Fitting an antibody to a bacterial nucleotidyl transferase domain

How can one binder satisfy a surface that mixes acidic loops, basic side chains and exposed rings? Charged and polar groups need partners to replace the water they lose, while rings need a close nonpolar fit. That is the problem at this site on a bacterial polymerase nucleotidyl transferase domain-containing protein.

Target sequence: MPETKIIEVVKELNKIVKESYEGFIGSYLYGSQVKGTAHKESDIDIVLLFNSELTHRQERDLAGIIGNVEYKYDVFIDYHPYTMQQLKRNPFYYESVVEEGKYFDREAA

Starting antibody Fv: VH: QVQLVQSGAEVAKPGTSVKLSCKASGYTFTNYLIQWVKQRPGQGLEWIGTINPRSGLIGYAQKFQGKATLTADKSSKTVYMHLSSLASEDSAVYYCAREPYRRPNRGDYWGQGTSVTVSS VL: DIVMTQSHLSMSTSLGDPVSITCKASQDIGYPLAWYQQKPGQSPRRLIYSRRNKYIGVPDRFTGSGAGTDFTFTISSVQAEDLAVYYCQQKFDLPFTFGGGTKLEIK

Modelled complex:
């Protein structure tokens, strides 16, 4: 079960990304934060799911958004913008993210 | 404290098989993947395959389909690699390494390697 | 299969000099690229992962960079202990292929 603070971080991130990216579908929280196995220097592991690949400019803008959220909540966010097709290319990652992660659709704010 | 301890060196005749082991300790075995990597003398690293001990999902490089078989035993926290129909090109050092599954790449842990020598 | 090409099999450099090792993917692999170091007689060790060029407990002089298909591992000031073979590996798509390796030699 993810910690309440972590859920707040993901929901605020979804809200900001939704407003900036029409192709945003939702996000997956995965890794130790989902299973309650977080370590002392715990990262927040997030896949941001898009309907198409981001351009370099869009990726740069996304990094800025992530940085602002990291600063606001004093957390580190290890994020990856992907399409579902990209996730499916690595079945181990798909398993970890999609099957065992927690999904927050674009309206989960 | 995290350790991957591999089985000892093998000397085998062509056409036979060997089963290598990689015993994990110091962490929750089912929270991480194990990859296997081959290195022939004086050559680079080759990815053989990866196993998820939790789900049983396995991926192999095409080159190693039918040559290598990965299994995991949760009770002994051990991953095995069975190499069949040994030939001279199978002579190599074989490494197991822990891979992130539920966390990105925070700790890097490798076994010490197992030398396999195929000789007539 | 995605082919990872390290164009230099070996490179010679002097202590204190910068060095850059390149890795080229046969197609766009996005973000999951790792760099490994293998010192003589030792198991490999992961140095760099992720498109964010993040270190895993390694010296500040080691950095990774790149975009699309072209990736670079840089040592800003080479030390004697950096004598090793360096490999890239992609984990975007099965099989998770390694580059051929680049041996760093110190003059």
């Amino acid at each position: 079960m993810p910690e309440t603070k972590i859920i707040e971080v993901v929901k605020e991130l979804n809200k900001i990304v939704k407003e900036s990216y029409e192709g945003f579908i939702g996000s997956y929280l995965y890794g130790s934060q989902v299973k309650g196995t977080a370590h002392k220097e715990s990262d927040i592991d997030i896949v941001l799911l898009f309907n198409s690949e981001l351009t370099h400019r869009q990726e740069r803008d996304l990094a800025g958004i992530i940085g602002n959220v990291e600063y606001k909540y004093d957390v580190f966010i290890d994020y990856h913008p992907y399409t579902m097709q990209q996730l499916k290319r690595n079945p181990f990652y798909y398993e970890s993210v999609v099957e065992e992660g927690k999904y927050f659709d674009r309206e989960a704010a | 404290q995290v350790q991957l301890v591999q089985s000892g060196a093998e000397v085998a005749k062509p056409g036979t098989s060997v089963k290598l082991s990689c015993k994990a300790s110091g962490y929750t075995f089912t929270n991480y993947l194990i990859q296997w990597v081959k290195q022939r003398p004086g050559q680079g690293l080759e990815w053989i395959g990866t196993i998820n001990p939790r789900s049983g999902l396995i991926g192999y490089a095409q080159k190693f389909q039918g040559k290598a078989t990965l299994t995991a035993d949760k009770s002994s926290k051990t991953v095995y690699m069975h190499l069949s129909s040994l030939a001279s090109e199978d002579s190599a050092v074989y490494y197991c390494a822990r891979e992130p599954y539920r966390r990105p790449n925070r700790g890097d842990y490798w076994g010490q390697g197992t030398s396999v020598t195929v000789s007539s | 299969d995605i082919v990872m090409t390290q164009s230099h099999l070996s490179m010679s450099t002097s202590l204190g000099d910068p060095v850059s090792i390149t890795c080229k993917a046969s197609q766009d692999i996005g973000y999951p690229l790792a760099w490994y170091q293998q010192k003589p007689g030792q198991s490999p060790r992961r140095l760099i992962y992720s498109r964010r060029n993040k270190y895993i407990g390694v010296p500040d002089r080691f950095t990774g960079s790149g975009a699309g298909t072209d990736f670079t591992f840089t040592i800003s000031s080479v030390q004697a202990e950096d004598l090793a073979v360096y490999y890239c590996q992609q984990k975007f798509d099965l099989p998770f292929t390694f580059g051929g390796g680049t041996k760093l030699e110190i003059k």

Heavy-chain residues carry the prefix H:, light-chain residues carry L:, and target residues have no prefix. Numbering runs sequentially along each chain. Every structure and every effect on binding here is computed, not measured. Each mutant is built on the running best and compared with it, beginning with the starting design.

1. What does H:N52H/L:L94Q, in CDR-H2 and CDR-L3, do? The modelled interaction gets much weaker, and the starting design stays. H:N52 lies against F92 and hydrogen-bonds to E95, while L:L94 rests on P91. The mutant has no reliable pose, so its contacts cannot be read. A bulkier ring and a polar amide may suit this largely nonpolar patch poorly, but their effects cannot be separated.

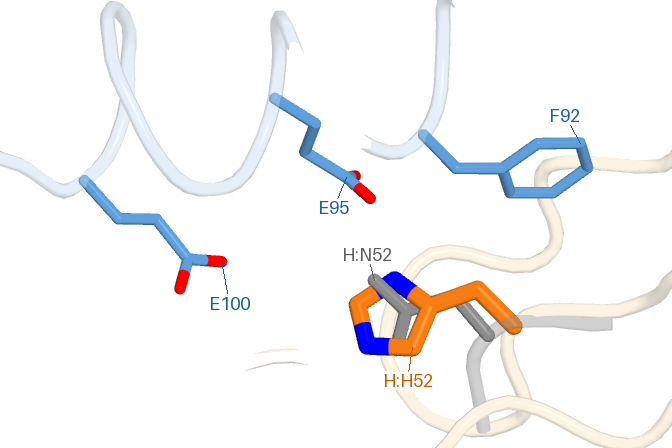
H:N52H near F92, E95 and E100, with the old side chain gray, the new one orange and target residues blue. Only one of the repeated predictions is pictured each time, with dashes for its possible hydrogen bonds; the text goes by what most predictions agree on, which may be fewer bonds.

2. How does H:Y101S/H:P104R/L:D93S, in CDR-H3 and CDR-L3, fare? Predicted affinity rises, and this becomes the running best. Serine gives up the contacts of H:Y101 with E95, S96 and E100. However, H:R104 lies against E41, where proline only grazed D45. L:S93 adds a hydrogen bond to its existing contact with R89, and L:L94 gains a backbone bond to that residue. Positive charge by an acidic loop and a better hold on R89 are both plausible contributors.

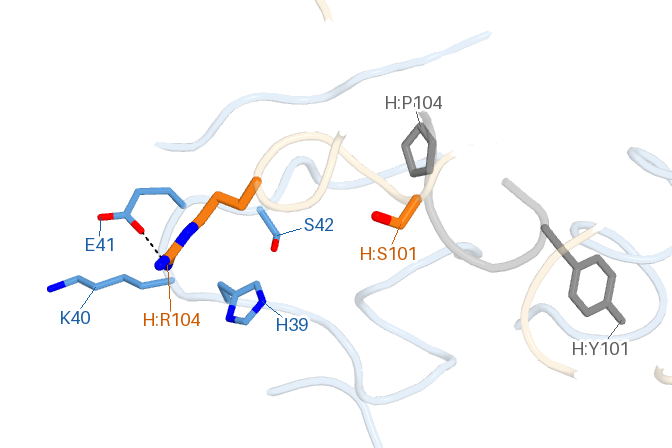
H:Y101S/H:P104R beside H39, K40, E41 and S42, with the old binder laid onto the new pose.

3. What follows from L:Y31H in CDR-L1? Predicted affinity is essentially unchanged, and the edit is not kept. In the running best, the tyrosine rests on H80, whereas histidine only brushes Y79 and H80. A smaller polar ring appears to be tolerated.

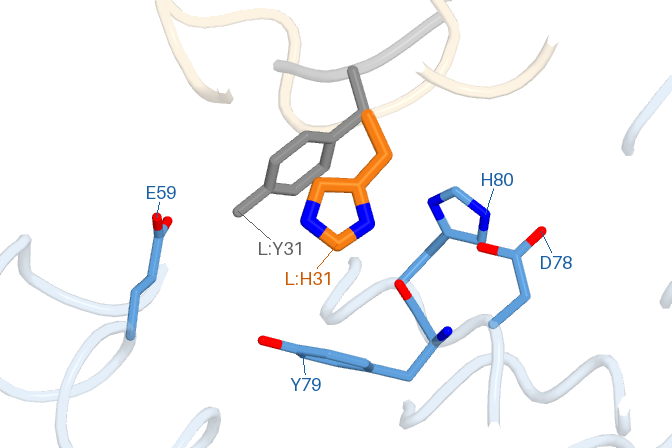
L:Y31H with E59, D78, Y79 and H80.

4. What about H:L57F/H:R102H, in CDR-H2 and CDR-H3? This mutant is expected to be a much weaker binder and is dropped. Phenylalanine covers P91 and F92 as leucine does, and histidine settles against Y30, G31 and K35, where arginine only skimmed S32. The contacts do not explain the loss, a reminder that touching more of the target need not help.

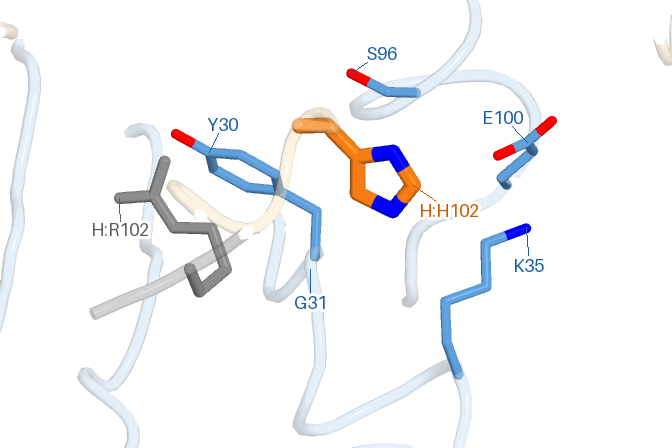
H:R102H among Y30, G31, K35, S96 and E100, with the old binder laid onto the new pose.

5. Where does H:G59A/L:Y31F/L:F96L, spanning CDR-H2, CDR-L1 and CDR-L3, lead? The predicted effect is strongly negative, so the running best stands. Alanine firms up glycine's faint contact with F92, and L:F31 stays on H80 without the tyrosine hydroxyl. L:L96 only grazes N90, where phenylalanine lay against N90 and F92. The hydrogen bond from L:S93 to R89 also disappears. That may contribute, but no edit can be singled out.

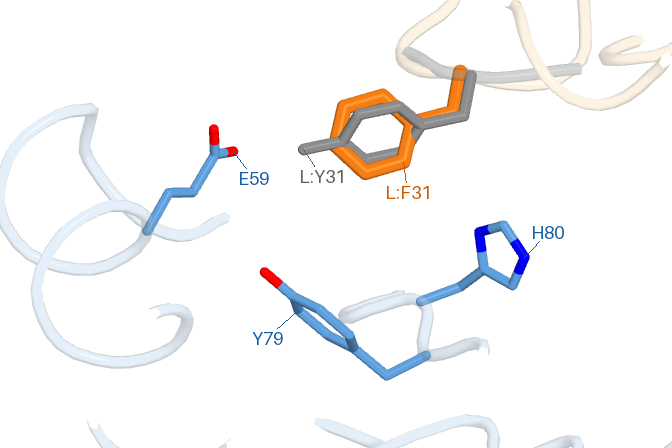
L:Y31F with E59, Y79 and H80.

6. What happens with L:G30M in CDR-L1? The modelled interaction gets stronger, and the edit is carried forward. Glycine makes no lasting contact, whereas methionine reaches Y82 and Q86. Its flexible, nonpolar side chain probably covers surface that was left open, and as the only edit it earns the credit.

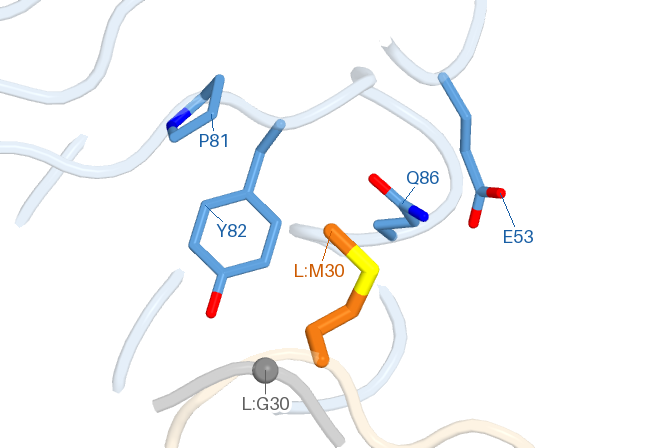
L:G30M with E53, P81, Y82 and Q86.

7. How does L:I29V/L:K91S, in CDR-L1 and CDR-L3, compare? It is expected to be a stronger binder and takes over as the running best. Neither residue at L:29 holds on to the target, and L:91 keeps its backbone hydrogen bond to N90. The contacts leave the gain unexplained, though smaller side chains might let the loops settle more easily.

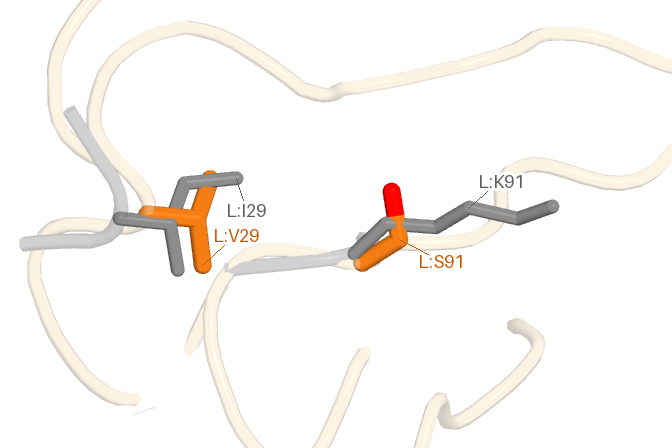
L:K91S/L:I29V, with no target residue close enough to be drawn.

8. What is the effect of H:R103G/L:P32N, in CDR-H3 and CDR-L1? Predicted affinity falls, and neither edit is kept. Glycine trades arginine's glancing contacts with S32, H39 and S42 for one with D43. Asparagine hydrogen-bonds to Y82, which proline only brushed, but neighbouring L:Y31 loses its hold on H80, P81 and Y82. Removing a rigid proline or adding a flexible glycine may unsettle the loops at a cost the new bond cannot repay.

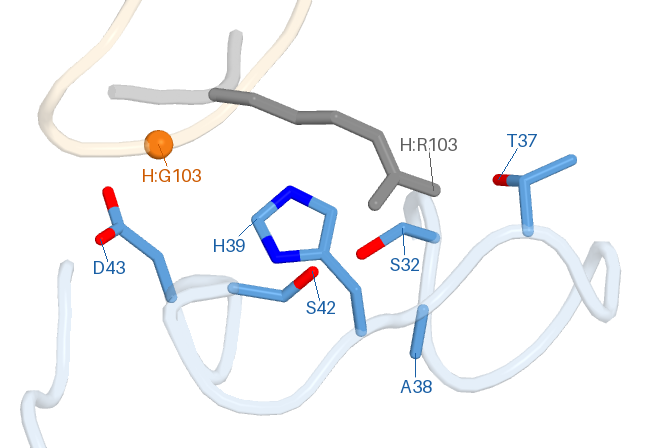
H:R103G near S32, T37, A38, H39, S42 and D43.

9. What does H:E99T in CDR-H3 bring? The modelled interaction holds about level, and the running best is retained. Neither glutamate nor threonine keeps contact with the target, which probably explains why removing this charge matters little.

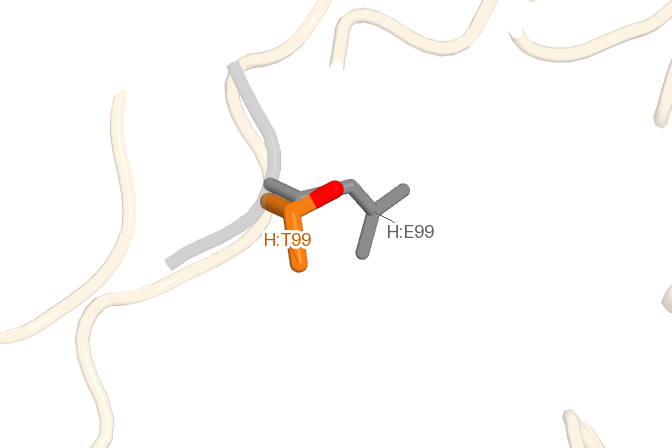
H:E99T, with no target residue near enough to be shown.

10. How does H:G59S/L:S93V, in CDR-H2 and CDR-L3, turn out? The predicted effect is negative, and the mutant is set aside. H:S59 sits more closely on F92 than glycine does, and the H:N31 backbone gains a hydrogen bond to K35, but H:N52 slips off F92. Valine still touches R89, yet has no hydroxyl to bond with it, and the backbone bond from L:L94 goes too. The looser grip on R89 is a likely cause.

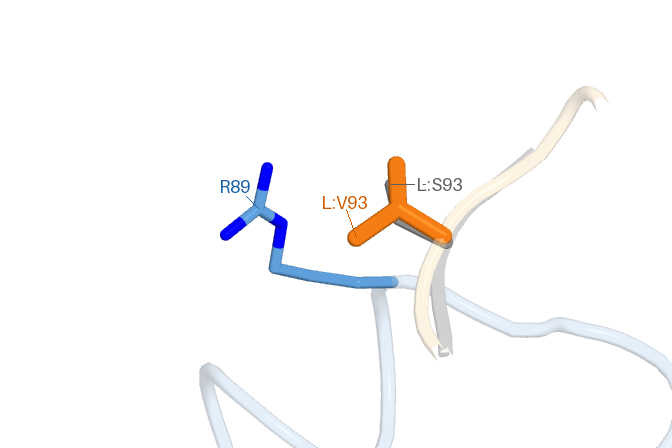
L:S93V beside R89.

11. What comes of H:I51L/H:L57D/L:Y31L, in CDR-H2 and CDR-L1? Predicted affinity falls steeply, leaving the running best in place. H:51 skims F92 either way. Aspartate replaces a leucine lying across P91, F92 and E95, putting negative charge near E95, while L:L31 keeps H80 but loses P81 and Y82. L:L94 picks up F92, but H:S55 loses its bond to E95, L:M30 leaves Q86 and L:F96 leaves F92. Repulsion and lost nonpolar contact could both be responsible.

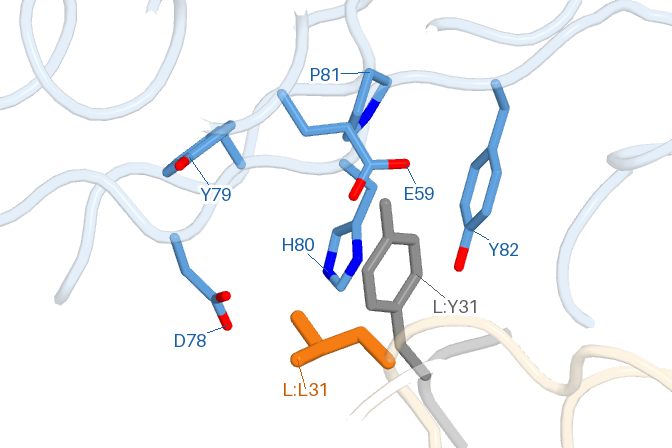
L:Y31L with E59, D78, Y79, H80, P81 and Y82.

12. And H:I58M/H:G59K, both in CDR-H2? The predicted effect is about neutral, so neither is adopted. H:58 only grazes F92 before and after, while lysine lies along P91 and F92, which glycine hardly reaches. There seems to be room for a long side chain here, with no evident reward.

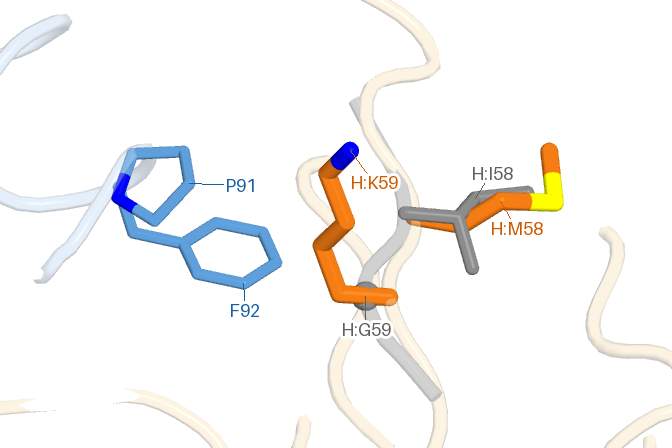
H:G59K/H:I58M next to P91 and F92.

13. What does H:L33I/H:S101Y/H:R104K, in CDR-H1 and CDR-H3, do? Predicted affinity hardly moves, and the running best stays. Isoleucine keeps leucine's contact with F92, and H:101 finds no lasting partner as either residue. H:R104, by now lying against D43 and F76 and salt-bridged to D43, gives way to a lysine that pairs with D78. H:R102 also comes against G31 and near the like charge of K35. Either basic residue at H:104 appears able to find an aspartate.

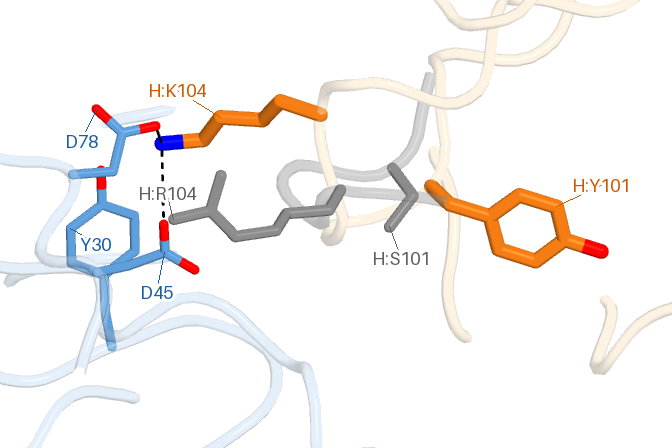
H:R104K/H:S101Y with Y30, D45 and D78, the old binder laid onto the new pose.

14. How does H:I58N/L:F96L, in CDR-H2 and CDR-L3, fare? The modelled interaction is about as strong as before, and the edits are not kept. H:58 remains at the fringe of F92. L:L96 again leaves F92 and only grazes N90, but L:L94 now lies against both, perhaps compensating. This suggests that L:F96L alone does not account for mutant 5.

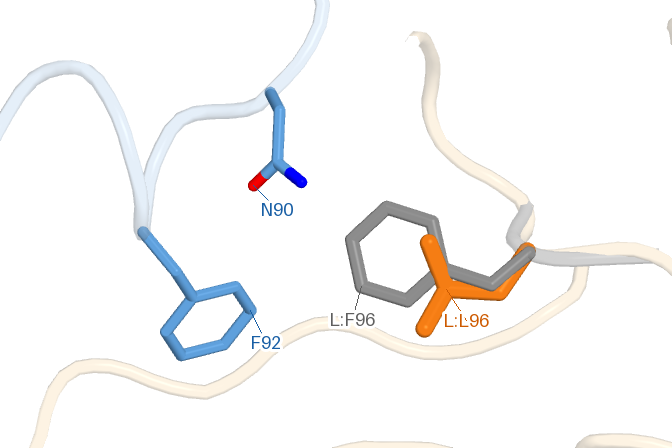
L:F96L beside N90 and F92.

15. What follows from L:S93Y/L:L94Y in CDR-L3? The mutant is expected to be a far weaker binder and is dropped. L:Y93 still touches R89 but hydrogen-bonds to Q86 instead. L:Y94 keeps the backbone bond and the P91 contact and adds F92, while L:F92 gains the target's Y93 and a backbone bond to N90. Meanwhile L:S91 loses its bond to N90, L:M30 leaves Q86 and L:Y31 leaves Y82. The large rings may be displacing the light-chain loops.

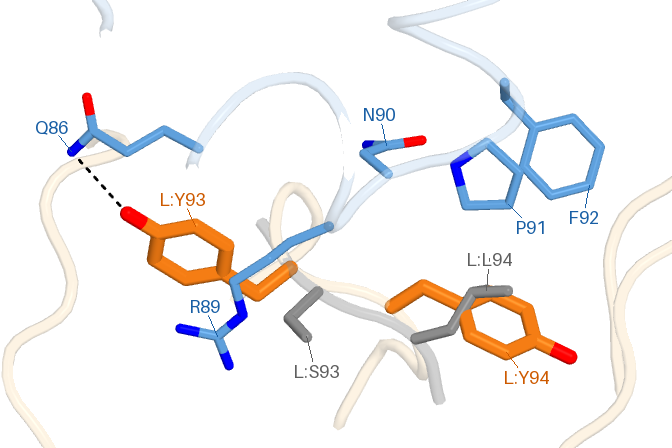
L:L94Y/L:S93Y with Q86, R89, N90, P91 and F92.

The best design overall is mutant 7, which carries H:Y101S/H:P104R/L:I29V/L:G30M/L:K91S/L:D93S. It has a confidently modelled interface and is expected to be a much stronger binder than the starting design.

Final sequence: VH: QVQLVQSGAEVAKPGTSVKLSCKASGYTFTNYLIQWVKQRPGQGLEWIGTINPRSGLIGYAQKFQGKATLTADKSSKTVYMHLSSLASEDSAVYYCAREPSRRRNRGDYWGQGTSVTVSS VL: DIVMTQSHLSMSTSLGDPVSITCKASQDVMYPLAWYQQKPGQSPRRLIYSRRNKYIGVPDRFTGSGAGTDFTFTISSVQAEDLAVYYCQQSFSLPFTFGGGTKLEIK

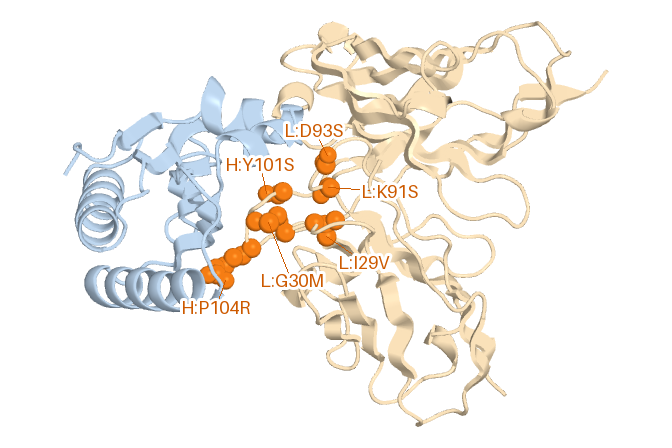
The final complex, with the target pale blue, the binder pale orange and side chains that differ from the start as orange spheres.

What does this target want from a binder? The predictions favor nonpolar cover over P91 and F92, supplied by H:L33, H:L57, L:L94 and L:F96, with the small polar H:N52 and H:S55 bonding to E95. They favor a small hydroxyl side chain at L:93 for R89, supported by backbone bonds from L:L94 to R89 and L:S91 to N90. The stretch from H80 to Q86 suits a flexible nonpolar residue at L:30, a ring with a polar group at L:31 and the aromatic L:F92. D43 and D78 suit positive charge at H:104 and H:106, although the latter is never varied.

The predictions argue against an acid at H:57 beside E95, tyrosines together at L:93 and L:94, and edits that cost the hydrogen bonds to R89 or pull L:Y31 off the target. These cautions come from combined edits, so they are less certain than the predicted gain from L:M30.